Client: Which surface of the target does this nanobody cover?

Consultant: It lies across helices and adjoining loops of an archaeal ankyrin repeat domain-containing protein, where hydrophobic and charged side chains are mixed. All the structures and binding outcomes here are computed, and none is measured.

Client: Both chains are numbered sequentially, with no antibody scheme. The target is: MGKARLSEESLRKNILTFSSTGERERFESSMHDYLLSVGNAADLSMPLSTHDPRTPLLCAIAANSETFTKRLLELGVKPTKTELANAALNPRIRKILEARGFAFPR

The starting nanobody, our first baseline, is: QVQLQESGGGLEQAGDSLRLSCAASGLTVNNYVMGWFRQAPGKEREFVAYISAGEDITYYTNSVKGRFTISRDNAKNTVYLQMNSLKPEDTAVYYCARVLWVDYDRGRFGYDYWGQGTQVTVSS

Structure prediction before any mutation:
């Protein structure tokens, strides 16, 4: 079964699926590979699907992933109002954005 | 193994009040965004309310604002939905859930639920 490289499309689907199902190991593996494949903030700020509003950052927040929330911010992704609002609902994620000076909408 | 057990549903008359309970095990309710969703016969499941992790920041769908209150009791590891001024359109099976994400622009929610729900029926 070797480690065949998944297509970017398959990685996008995995990120969307596993951020919602709570399958942490599969989410993190797919996000890791996706960030290696797509290394710029503009592309990483886009929704992962035409029919799903979630961006990589929103998926990391939904998965309660401190690691990938930090990595996306370090890569230059700017949180949207929706992403900030979701982060505010989760104290550990909220602290990460607070440490970087972001304010949260009400 | 996560379990969310909803209870407190029943047959009510319009104008009545009812409190739903969601007892959790395998999950500490204070650590997650928790919410209530409902499904009327023949309709899609819809968002009702959520409460933030660790703090009591709450949000409600427009049709229940001012009538319903979500809360939690951390000592009992339980989430509540106080429903006042019940209307026939509140008739549904109510589900407790962990809310994963919210799309405020489109009004969409990602959430996990594990229970059978509790039936609330409101007659006119």
């Amino acid at each position: 079964m070797g480690k065949a490289r998944l297509s970017e499309e398959s990685l996008r689907k995995n990120i969307l699926t596993f951020s919602s199902t709570g399958e942490r190991e599969r989410f993190e593996s797919s996000m890791h590979d996706y960030l290696l494949s797509v290394g710029n903030a503009a592309d990483l700020s886009m929704p992962l699907s035409t029919h799903d509003p979630r961006t990589p950052l929103l998926c990391a927040i939904a998965a309660n992933s401190e690691t990938f929330t930090k990595r996306l911010l370090e890569l230059g992704v700017k949180p949207t109002k929706t992403e900030l609002a979701n982060a505010a609902l989760n104290p550990r994620i909220r602290k990460i954005l607070e440490a970087r000076g972001f304010a949260f909408p009400r | 193994q996560v379990q969310l057990q909803e209870s407190g549903g029943g047959l009510e008359q319009a104008g009545d009040s009812l409190r739903l309970s969601c007892a959790a095990s395998g999950l500490t309710v204070n650590n997650y965004v928790m919410g209530w969703f409902r499904q009327a016969p023949g309709k899609e499941r819809e968002f009702v309310a959520y409460i933030s992790a660790g703090e009591d920041i709450t949000y409600y769908t427009n049709s229940v604002k001012g009538r319903f209150t979500i809360s939690r009791d951390n000592a009992k590891n339980t989430v509540y939905l106080q429903m006042n001024s019940l209307k026939p359109e509140d008739t549904a099976v109510y589900y407790c859930a962990r809310v994963l994400w919210v799309d405020y622009d489109r009004g969409r929610f990602g959430y996990d639920y594990w229970g059978q729900g509790t039936q609330v029926t409101v007659s006119s």

What does V102->N in CDR3 do?

Consultant: It is predicted to be damaging. Binder V102 hydrogen-bonds through its backbone to target N86, whereas the mutant cannot be placed reliably. Asparagine has the same backbone, so the nonpolar side chain probably matters too.

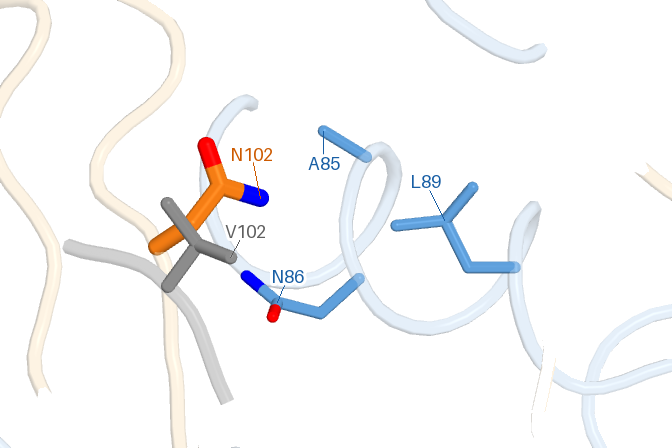
Binder V102->N, with the old side chain gray, the new one orange, and target A85, N86 and L89 blue. Dashes in these pictures mark polar contacts in a single prediction; the discussion ignores those that don't recur across predictions.

Client: And L100->I, in the same loop?

Consultant: Predicted binding is reduced. Binder L100 rests against target S20, but the isoleucine mutant has no dependable binding mode. The two residues are equal in size, which suggests that shape matters here.

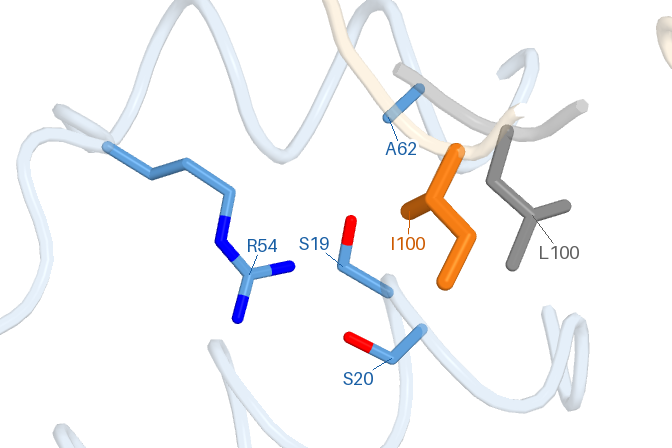
Binder L100->I beside target S19, S20, R54 and A62.

Client: What about L100->M?

Consultant: It ranks lower. Leucine's contact with target S20 gives way to an uncertain complex. Methionine is also hydrophobic, but its longer reach may fit poorly.

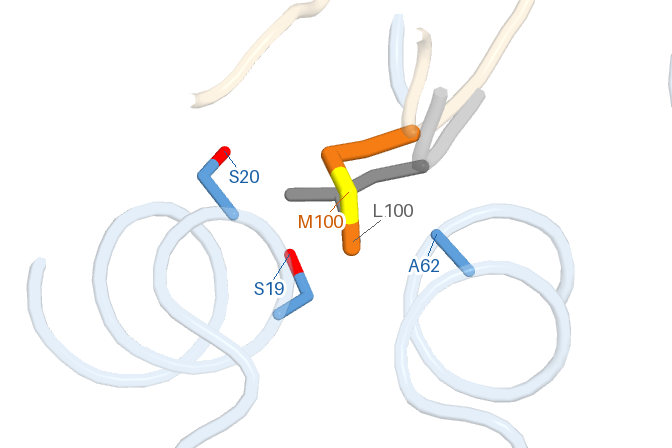
Binder L100->M with target S19, S20 and A62.

Client: How does D105->E in CDR3 fare?

Consultant: It is predicted to be tolerated, without gain, so the baseline stays. Either acid only grazes target T82, so adding a methylene while keeping the charge plausibly disturbs little.

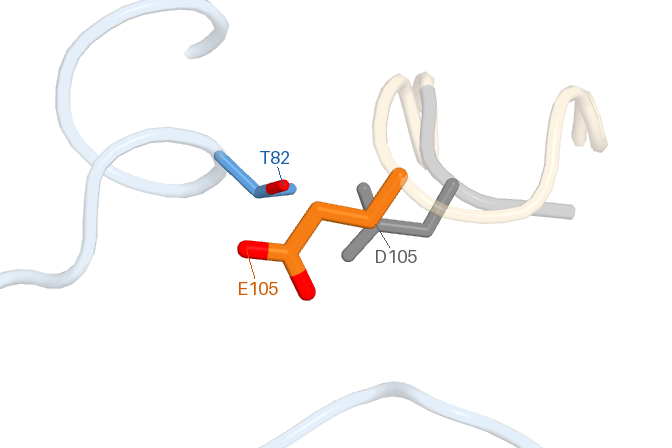
Binder D105->E near target T82.

Client: What happens with Y50->R in CDR2?

Consultant: The modelled interaction gets weaker. Binder Y50 lies against target L89, and the mutant finds no convincing placement. A flexible, charged side chain is probably a poorer cover for leucine than an aromatic ring.

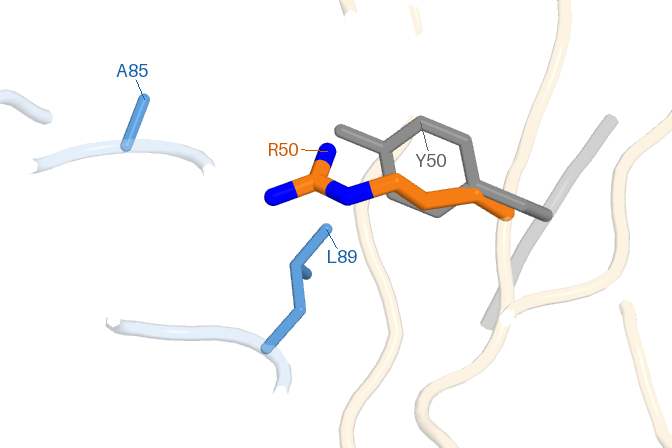
Binder Y50->R with target A85 and L89.

Client: And the CDR3 pair L100->Y/R108->M?

Consultant: This mutant ranks lower. In the baseline, binder L100 meets target S20, while binder R108 brushes target H51 and P53. The new arrangement is too uncertain to read. Tyrosine may be too bulky, but the two changes cannot be separated.

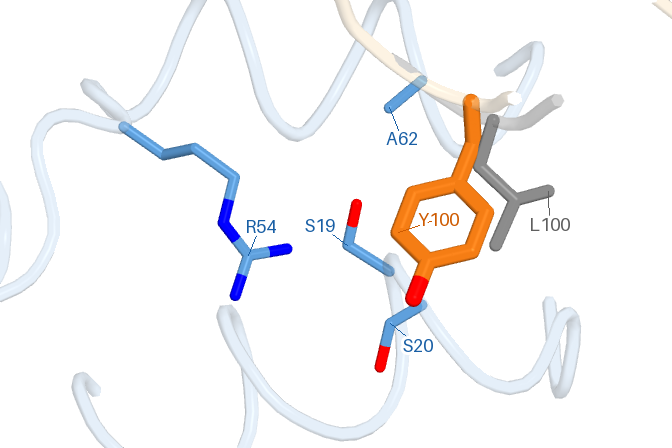
Binder L100->Y among target S19, S20, R54 and A62.

Client: What about Y104->D/D112->A, also in CDR3?

Consultant: Predicted binding is greatly improved, and this becomes the baseline. Binder Y104 lies against target T82 and A85, whereas D104 forms a salt bridge with target R106. Binder position 112 only skims target S20, before and after.

The nanobody also shifts. Binder A53 gains contact with target N90, binder Y59 meets target L89, and binder R98 hydrogen-bonds to the target S19 backbone, while binder D103 leaves target P53. The new charge pair is an attractive explanation, but neither change is tested alone.

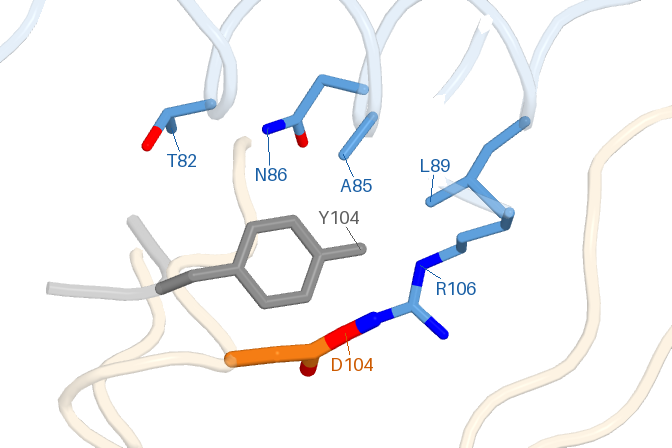
Binder Y104->D with target T82, A85, N86, L89 and R106.

Client: How does N31->R/Y50->W, spanning CDR1 and CDR2, compare?

Consultant: It is predicted to be damaging. Binder N31 lightly touches target N64 and N90, while R31 brings a positive charge near target R24. Binder W50 still covers target L89 and touches target R106, but lacks tyrosine's hydrogen bond to that arginine. Repulsion, the lost bond or both may outweigh a new bond from binder R98 to the target S20 backbone.

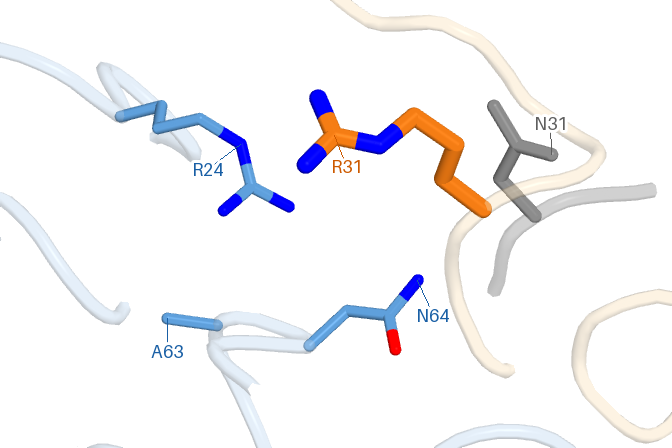
Binder N31->R near target R24, A63 and N64.

Client: What does G54->S in CDR2 do?

Consultant: Predicted binding is essentially unchanged, and glycine stays. Serine settles against target P91, which glycine hardly reaches, but that small extra contact brings no evident benefit.

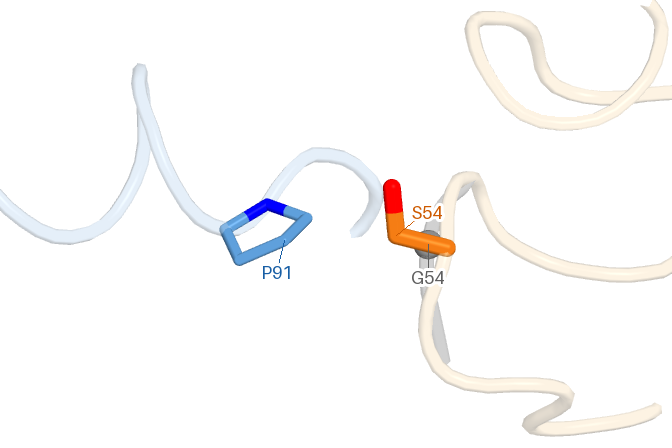
Binder G54->S beside target P91.

Client: And N31->D in CDR1?

Consultant: It is predicted to be advantageous and joins the baseline. Like asparagine, binder D31 only grazes target N64 and N90. The gains appear elsewhere: binder Y32 meets target G22 and A63, and binder R98 bonds to the target S20 backbone. An acid may suit the neighborhood of target R24, although no salt bridge to it appears in this mutant.

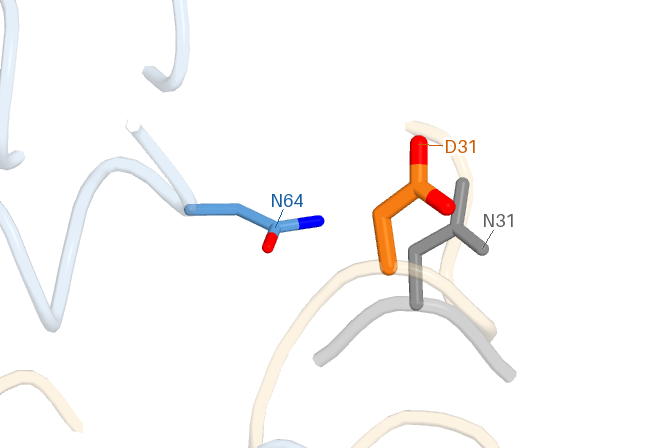
Binder N31->D with target N64.

Client: What about W101->D in CDR3?

Consultant: The modelled interaction gets much weaker. Binder W101 spreads over target P53, R54 and L58, while aspartate merely brushes target T82 and N86. A small acid presumably cannot replace the broad ring surface, and a new contact between binder V102 and target L89 does not compensate.

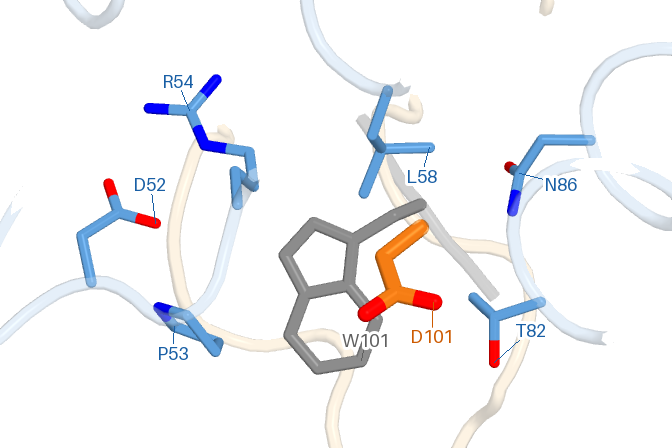
Binder W101->D with target D52, P53, R54, L58, T82 and N86.

Client: How does L27->Y in CDR1 fare?

Consultant: It ranks about level and is not kept. Neither side chain holds a lasting target contact. Binder D31 gains a salt bridge and binder Y32 a hydrogen bond, both with target R24, but Y32 stops resting on target G22. These effects may cancel.

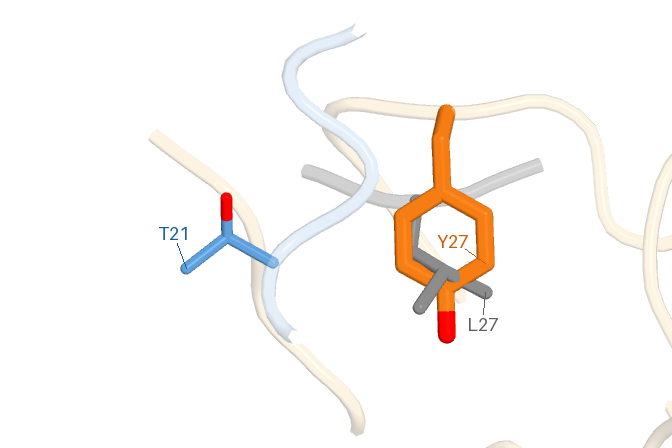
Binder L27->Y with target T21.

Client: And Y59->F in CDR2?

Consultant: It is predicted to be tolerated, though the baseline keeps tyrosine. Binder Y59 leans on target L89, whereas phenylalanine makes no persistent contact. That suggests both the hydroxyl and this contact are dispensable.

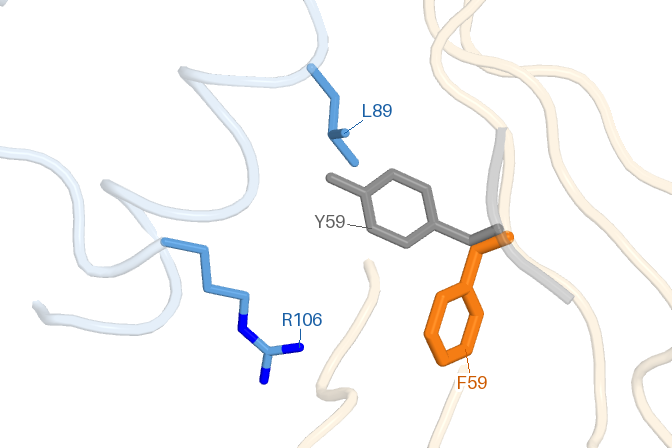
Binder Y59->F near target L89 and R106.

Client: What happens with D31->A/V102->N?

Consultant: Predicted binding is sharply reduced. Binder A31 replaces aspartate's glancing contacts with a backbone hydrogen bond to target N64. Binder N102 keeps the backbone bond to target N86 and adds one from its side chain. Binder R108 reaches target P53 and binder Y113 engages target T21, while binder Y32 loses target A63.

These contacts do not explain the drop. V102->N is also damaging alone in the starting design, perhaps because burying an amide costs more than its bond repays, but losing the acid at binder position 31 may contribute.

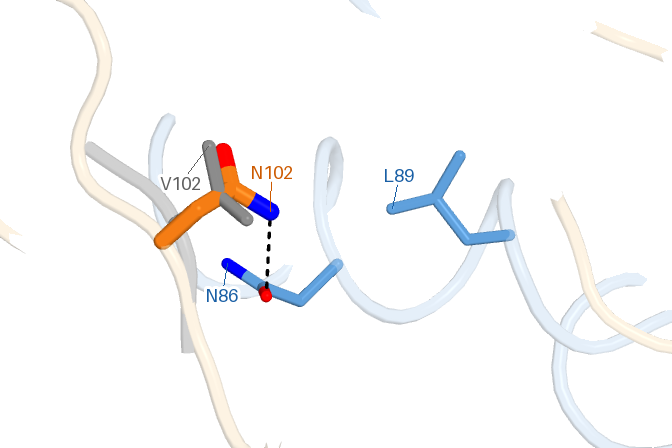
Binder V102->N beside target N86 and L89.

Client: What about R98->S, at the start of CDR3?

Consultant: It ranks far lower. Binder R98 hydrogen-bonds to the backbone of target S19, S20 and A62, and with serine no trustworthy complex emerges. Arginine's long side chain can donate to several carbonyls at once, a bridge that serine is probably too short to make.

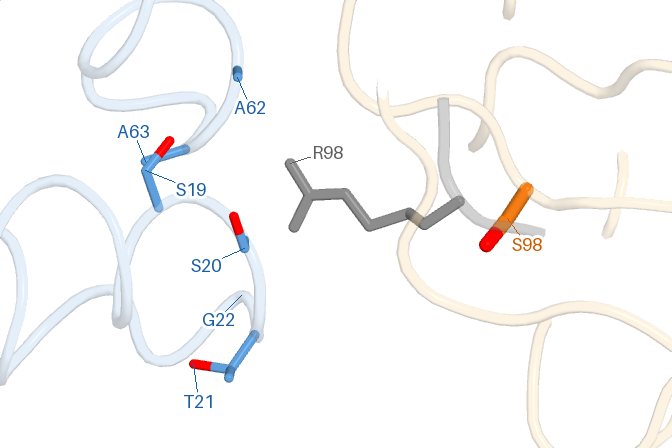
Binder R98->S with target S19, S20, T21, G22, A62 and A63.

Client: How does D105->E do on the present baseline?

Consultant: Predicted binding is about unchanged, so aspartate stays. Binder D105 now has a salt bridge with target K81, which glutamate only skims. That bridge seems to add little, or the retained negative charge may be enough.

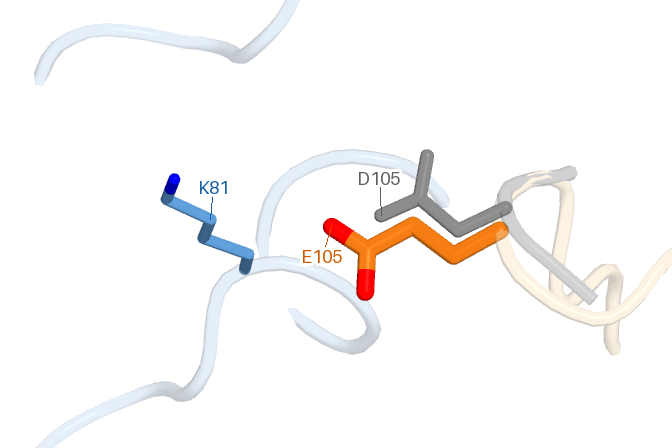
Binder D105->E near target K81.

Client: And L100->V?

Consultant: The modelled interaction gets stronger, and valine is carried forward. It keeps leucine's contact with target S20. Binder Y113 now lies against target T21 and bonds to its backbone, while binder Y32 loses target A63.

A smaller side chain may let the loop seat better. Branching near the backbone cannot be the whole reason, since isoleucine shares it, although the other changes at this position belong to an earlier baseline.

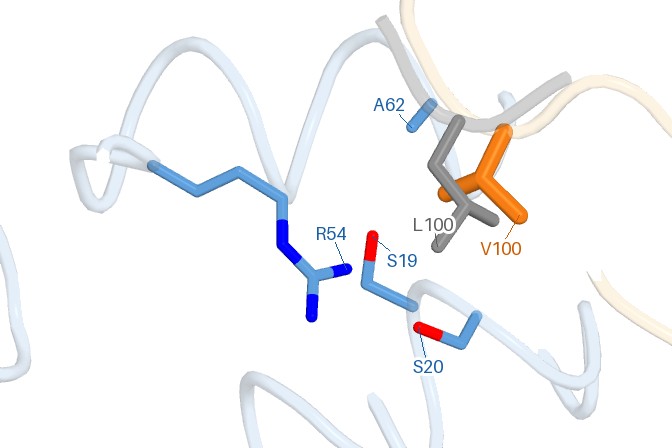
Binder L100->V among target S19, S20, R54 and A62.

Client: What does Y113->R, at the end of CDR3, do?

Consultant: It is predicted to be severely damaging. Binder Y113 both covers target T21 and hydrogen-bonds to its backbone, whereas arginine holds no stable contact. Arginine can donate hydrogen bonds too, so the ring's shape and rigidity probably matter.

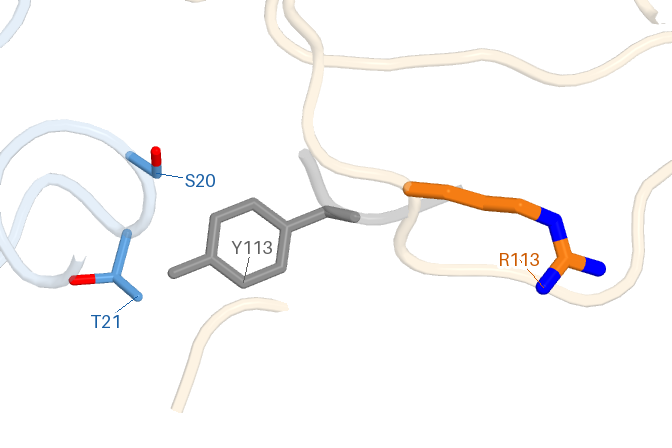
Binder Y113->R with target S20 and T21.

Client: Which design comes out best overall?

Consultant: The one carrying N31->D/L100->V/Y104->D/D112->A. It ranks far higher than the start, and its interface is predicted with confidence. Its sequence is: QVQLQESGGGLEQAGDSLRLSCAASGLTVNDYVMGWFRQAPGKEREFVAYISAGEDITYYTNSVKGRFTISRDNAKNTVYLQMNSLKPEDTAVYYCARVVWVDDDRGRFGYAYWGQGTQVTVSS

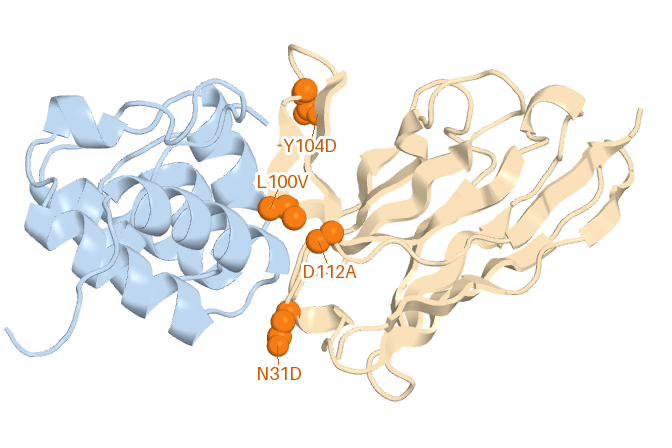
The whole final complex, with the target pale blue, the binder pale orange and the side chains that differ from the start as orange spheres.

Client: So what does this target want from a binder?

Consultant: The predictions favor an interface led by CDR3. Binder R98 bridges the backbone of target S19, S20 and A62, binder W101 lays a broad ring over target P53, R54 and L58, and binder Y113 holds target T21. The replacement tried at each carries a large predicted cost. Compact, nonpolar valines are favored at binder positions 100 and 102.

Around target L89, the best model uses binder V33, Y50, S52 and the A53 backbone, with binder E55 pairing with target R94. Acids also appear to suit other basic patches: binder D31 lies toward target R24, and binder D104 pairs with target R106, though its benefit is seen only together with binder A112. Binder positions 27, 54, 59 and 105 accept the changes tried without gain.

The predictions argue against isoleucine or methionine at binder position 100, asparagine at 102 and arginine at 50. From paired changes, they argue less firmly against tyrosine at 100, arginine at 31 and tryptophan at 50. Above all, they favor keeping binder R98, W101 and Y113.